Side-chain swaps on a nanobody against a 2-oxoacid:acceptor oxidoreductase

Let's begin with the surface that the binder covers. The target is a 2-oxoacid:acceptor oxidoreductase from Syntrophomonadaceae, possibly one domain of it. The patch has a greasy centre, with L18, L21 and F22 on one helix and A58, V59 and M60 on another. Around it run loops carrying K14, C16 and G17 on one side and C61, P62, D63 and L64 on the other. So a binder meets oil in the middle, exposed backbone at the edge, and two opposite charges, K14 and D63.

Target sequence: MARGVVTFSSDRCKACGLCILFCPKQIMGFDKTSINILGYHPVSLVKPEDCNGCGICAVMCPDLVIEVGRE

The binder is a nanobody, numbered straight along its chain.

Starting nanobody: QVQLQESGGGLVQAGGSLRLSCAASGTIISRNILGWYRQAPGKERELVAGINPGGTTPYADSVKGRFTISRDNAKNTVYLQMNSLKPEDTAVYYCAVFKRLPGYRHAYEYYWGQGTQVTVSS

All the structures and outcomes here are computed by a structure prediction model; none is measured, and whether any design really binds is unknown.

In the starting model, the binder's I33 in CDR1 sits against L18 and M60. Framework residues help: L47 covers G17, L18 and L21, while Y37 hydrogen-bonds to the backbone of C16. From CDR2, N52, T56 and P58 reach F22. In CDR3, F98 rests on L18 and P62, Y108 bonds to the backbone of V59, and Y110 bonds to D63. This is our first reference, and each trial changes the current one.

Trial 1 makes four swaps: T56L and Y59I in CDR2, Y108F and Y110E in CDR3. It comes out far behind in the prediction, and the reference stays. The old Y108 and Y110 side chains both hydrogen-bond to the target, Y110 to the acidic D63. The new model places none of the swapped residues reliably. A likely contributor is Y110E, which would bring a negative charge towards another negative charge.

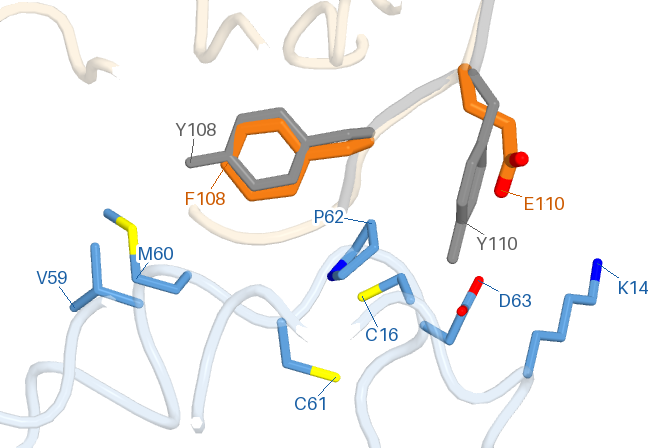
Y108F and Y110E laid onto the earlier design's pose, old side chains gray and new ones orange, with the target's K14, C16, V59, M60, C61, P62 and D63 in blue. Each close-up shows one of several predicted models, with close polar atoms joined by dashes; the discussion ignores those that don't recur across predictions.

Trial 2 tries G50Y and Y59I in CDR2 with F98Y in CDR3. The prediction puts it far behind, so nothing is carried forward. G50 lies lightly near L21 and F22, and F98 covers L18 and P62. Again the binding position is uncertain. F98Y may hurt by adding a polar hydroxyl to a greasy contact, but the three swaps cannot be separated.

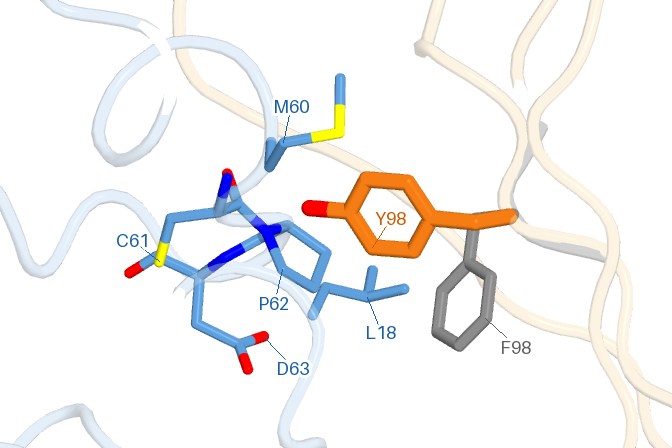
F98Y laid onto the earlier design's pose, with the target's L18, M60, C61, P62 and D63.

Trial 3 combines Y59F in CDR2 with H106F, A107G and Y110F in CDR3. This one, too, lands far behind in the prediction; the reference is unchanged. Before the swaps, H106 touches V59, A107 touches L64, and Y110 bonds to D63. Afterwards no dependable contacts can be read. Phenylalanine at 110 keeps the ring but has no hydroxyl to bond with D63, which is one plausible cost.

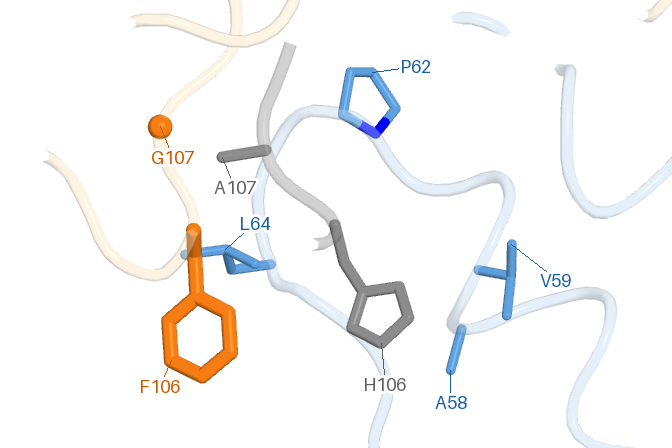
H106F and A107G laid onto the earlier design's pose, with the target's A58, V59, P62 and L64.

Trial 4 swaps N52D and T56K in CDR2, and Y108D and Y110R in CDR3. It comes out ahead in the prediction and becomes the new reference, with all four swaps carried forward. D52 still covers F22, while K56 only grazes it. D108 gives up the tyrosine's bond to V59 and keeps a light touch on P62. R110 forms a salt bridge with D63, despite sitting near the like-charged K14. Elsewhere R100 now bonds to the backbone of V59. The opposite charges of R110 and D63 probably help, though the gain belongs to the set.

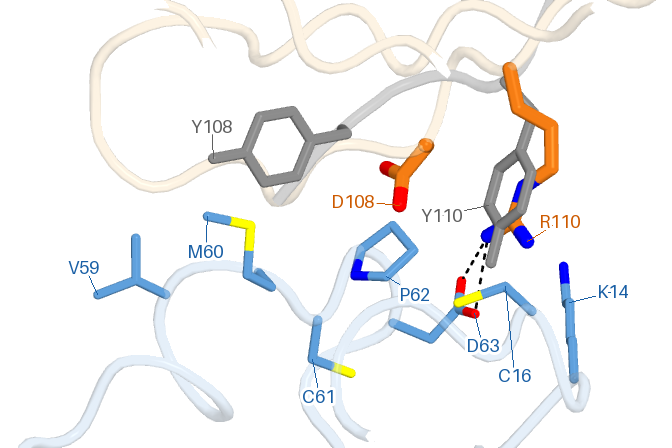
Y110R and Y108D in the trial 4 model, with the target's K14, C16, V59, M60, C61, P62 and D63.

Trial 5 takes that design and adds G50L, F98Y, R100W and R110V. The result is far behind in the prediction, and the reference holds. At stake are F98's contacts with C16, L18 and P62, R100's bond to the V59 backbone, and R110's salt bridge. The new arrangement is not predicted with confidence. Valine has no charge to offer D63, so R110V is a reasonable suspect, but not a proven one.

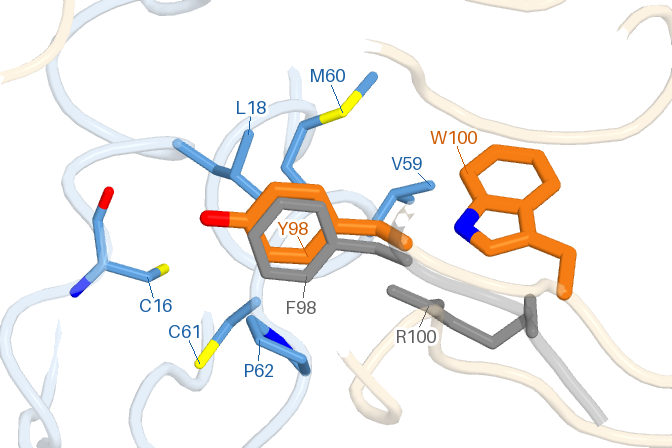
F98Y and R100W laid onto the earlier design's pose, with the target's C16, L18, V59, M60, C61 and P62.

Trial 6 asks about G50R in CDR2, with H106Y and R110Y in CDR3. Far behind, says the prediction, and the reference remains. H106 now rests on L64 in the reference, and R110 holds D63. The swapped version has no trustworthy placement. Tyrosine at 110 could still offer a hydrogen bond, but it cannot replace arginine's positive charge, and that may matter in this background.

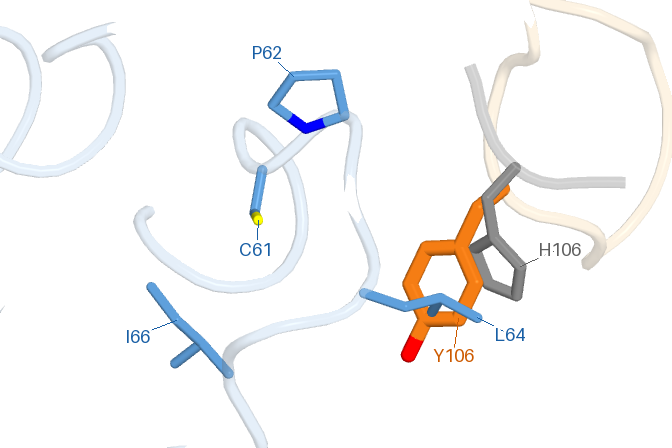
H106Y laid onto the earlier design's pose, with the target's C61, P62, L64 and I66.

Trial 7 pairs two CDR2 swaps, I51V and D52G, with R100T in CDR3. It falls far behind in the prediction, leaving the reference as it was. I51 has only a light touch on F22, D52 a fuller one, and R100 bonds to the backbone of V59. None of these contacts can be followed into the new model. D52G removes a whole side chain beside F22, which may be part of the loss.

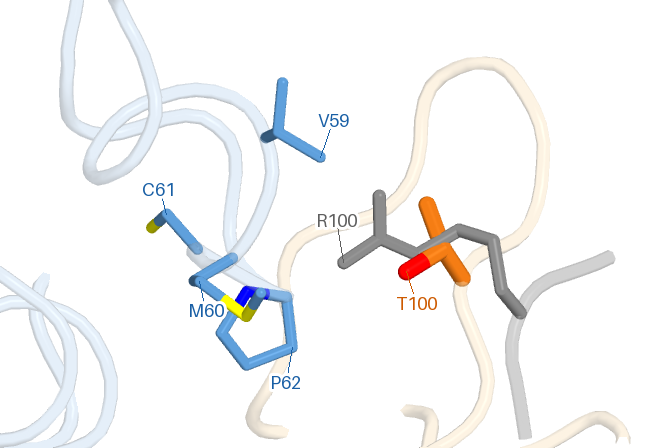
R100T laid onto the earlier design's pose, with the target's V59, M60, C61 and P62.

Trial 8 stays within CDR2: G50L, I51T, D52E and Y59D. The prediction places it far behind, and we keep the reference. All four positions lie near L21 or F22, with D52 making the firmest contact. The variant gives no settled interface. Y59D puts a charge next to greasy L21, a plausible penalty, yet four neighbouring swaps leave the cause open.

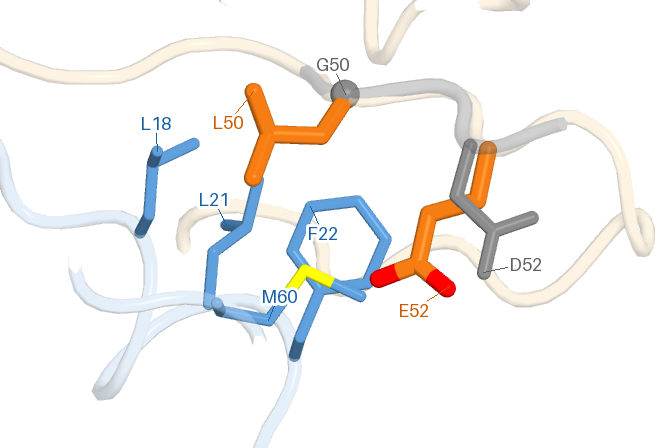
G50L and D52E laid onto the earlier design's pose, with the target's L18, L21, F22 and M60.

Trial 9 uses I33R in CDR1, K56F in CDR2 and F98Y in CDR3. It is far behind in the prediction, so the reference stands, but this time the contacts can be read. R33 bonds to the backbone of V59 and M60 and still touches M60, but loses L18 and F22. F56 covers F22 better than K56 did. Y98 keeps L18 and P62 and loses C16. A charge replacing oil at 33 may be costly, although the contacts alone do not account for so large a drop.

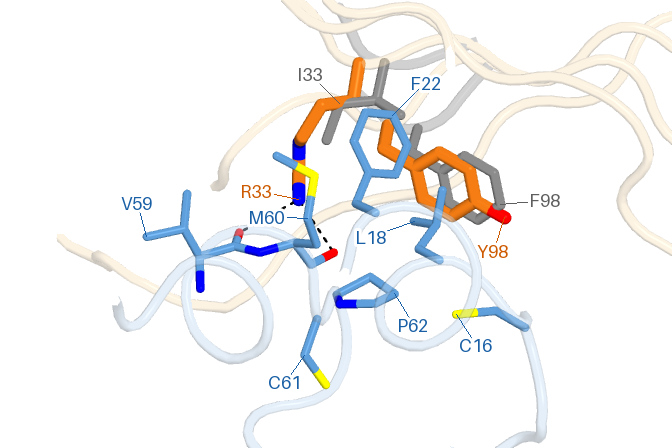
I33R and F98Y in the trial 9 model, with the target's C16, L18, F22, V59, M60, C61 and P62.

Trial 10 brings I51V, D52K and Y59R in CDR2, plus F98M in CDR3. Once more the design comes out far behind in the prediction, and the reference does not move. D52 and F98 both have real contacts to lose, on F22 and on C16, L18 and P62. No reliable pose replaces them. Methionine is greasy but not aromatic, so F98M may give up something the ring provides.

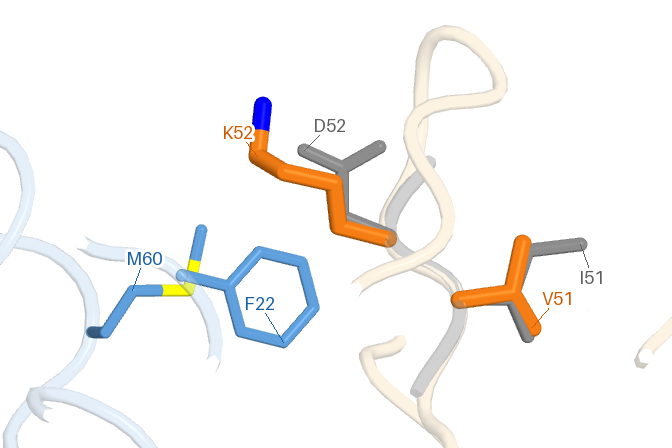
D52K and I51V laid onto the earlier design's pose, with the target's F22 and M60.

Trial 11 swaps I28S in CDR1, K56T in CDR2 and Y104R in CDR3. The prediction has it ahead, and this design becomes the reference. Position 28 has no steady contact before or after. T56 returns to the starting residue and sits against F22 again, where K56 only brushed it. R104 gains a hydrogen bond to the backbone of A58, where Y104 had no steady contact. That new polar bond probably contributes, but the swaps were not tested singly.

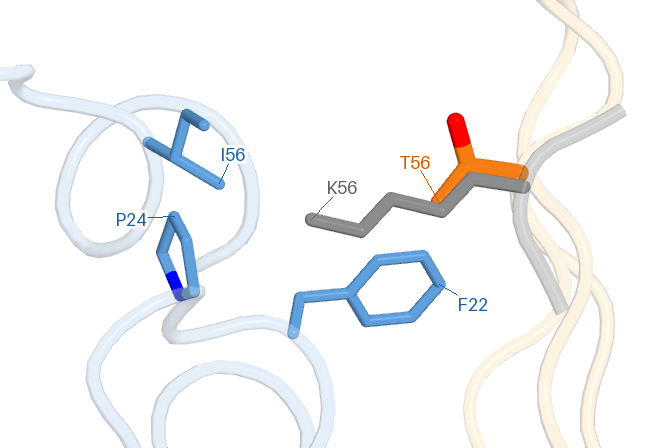
K56T in the trial 11 model, with the target's F22, P24 and I56.

Trial 12 tests G50V in CDR2 with R105M and R110N in CDR3. It comes out far behind in the prediction; the reference carries on. R105 only skims L64, whereas R110 is bound to D63 by charge. The model cannot settle the variant's position. Asparagine is polar but neutral, so R110N would forfeit the salt bridge, a likely share of the trouble.

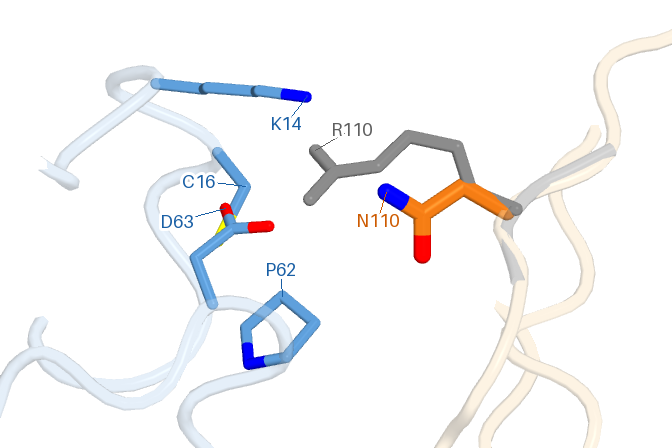
R110N laid onto the earlier design's pose, with the target's K14, C16, P62 and D63.

Trial 13 has just two swaps, T56Y and Y59W, both in CDR2. It comes out about level with the reference in the prediction, so the reference is retained. Y56 covers F22 as T56 did, and W59 keeps the same faint touch on L21. With the contacts essentially preserved, the extra aromatic size seems to buy nothing.

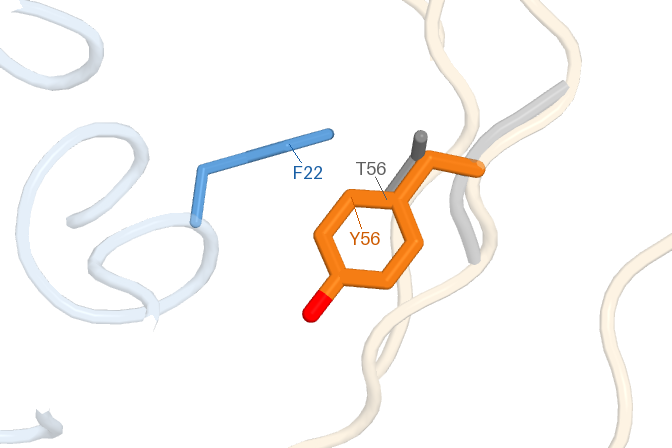
T56Y in the trial 13 model, with the target's F22.

Trial 14 combines I33L, G50T, R104K and R110G. The outcome is far behind in the prediction, and the reference stays put. Here the binder settles in a different pose. L33 grazes F30, T50 lies near A15 and C16, K104 near Q26, and G110 near L21. The old anchors at M60, A58 and D63 are gone from these positions. Glycine has no side chain to hold D63, which may help the binder drift, but the blame is shared.

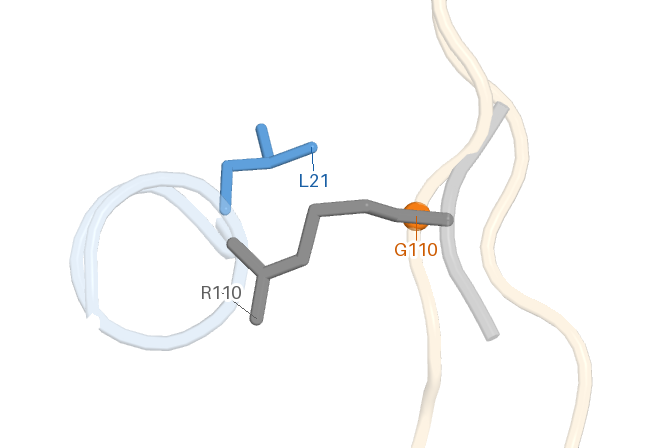
R110G, with the old binder laid onto the new pose, and the target's L21.

Trial 15 changes F98I and R110K, both in CDR3. It comes out behind in the prediction, by a plain margin rather than a large one, and the reference is kept. K110 keeps the salt bridge with D63, still near K14, and adds contact with P62. I98 holds L18 but loses C16 and P62. The smaller, non-aromatic side chain at 98 is the likelier weakness.

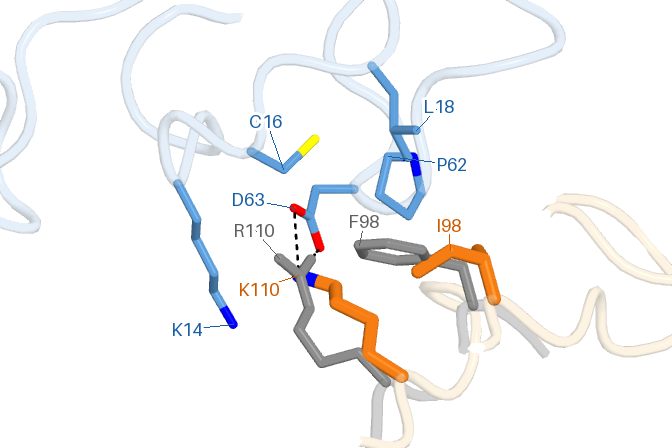
R110K and F98I in the trial 15 model, with the target's K14, C16, L18, P62 and D63.

Trial 16 swaps Y59H in CDR2 and R105K in CDR3. It comes out ahead in the prediction, and both swaps enter the reference. H59 still only brushes L21, and K105 still only brushes L64. The visible gains are elsewhere: R100 also bonds to the backbone of C61, and R104 now rests on L64. The swapped residues' own contacts do not explain why.

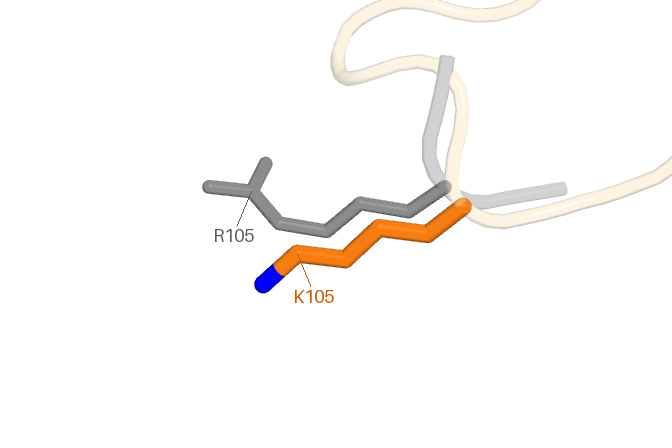
R105K in the trial 16 model, with no target residue close enough to be drawn.

That last design is the best overall, and the prediction puts it far ahead of the start.

Final nanobody: QVQLQESGGGLVQAGGSLRLSCAASGTSISRNILGWYRQAPGKERELVAGIDPGGTTPHADSVKGRFTISRDNAKNTVYLQMNSLKPEDTAVYYCAVFKRLPGRKHADERYWGQGTQVTVSS

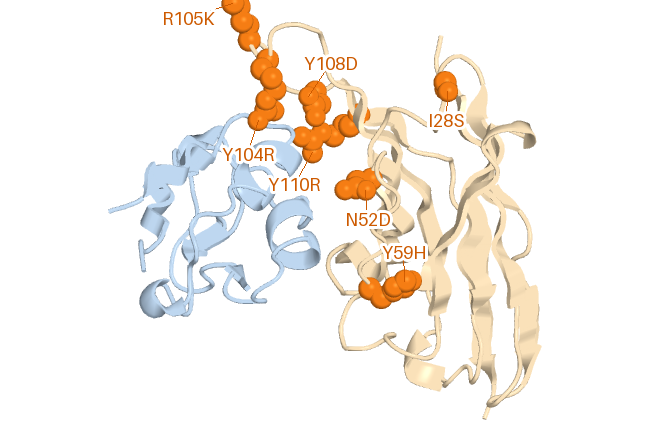
The whole final complex, target pale blue and binder pale orange, with the side chains that differ from the start as orange spheres.

So what does this target want from a binder, as far as the predictions favor anything? For the greasy centre, they favor I33 on L18 and M60, and F98 on L18 and P62. Arginine or leucine at 33, and tyrosine, methionine or isoleucine at 98, appear only in designs that fall behind, always with other swaps. L47 and P58 also cover this centre, and Y37 holds the C16 backbone; those three were never varied.

At the rim, they favor long, positive side chains. R110 pairs with D63, and lysine keeps that pairing, but no neutral or acidic replacement comes out ahead of an arginine reference. R100 and R104 reach the exposed backbone around A58, V59 and C61. Their replacements fail only in company, so their individual worth is uncertain.

Near F22, D52 and a modest T56 serve well, and a larger aromatic at 56 brings no clear gain. Keep G50 small: every larger residue tried there sits in a design that falls far behind, though never alone. Position 59 is more tolerant, with histidine and tryptophan both acceptable. Above all, be wary of putting charge into the greasy centre, acid beside D63, or several swaps at once into contacts that already work.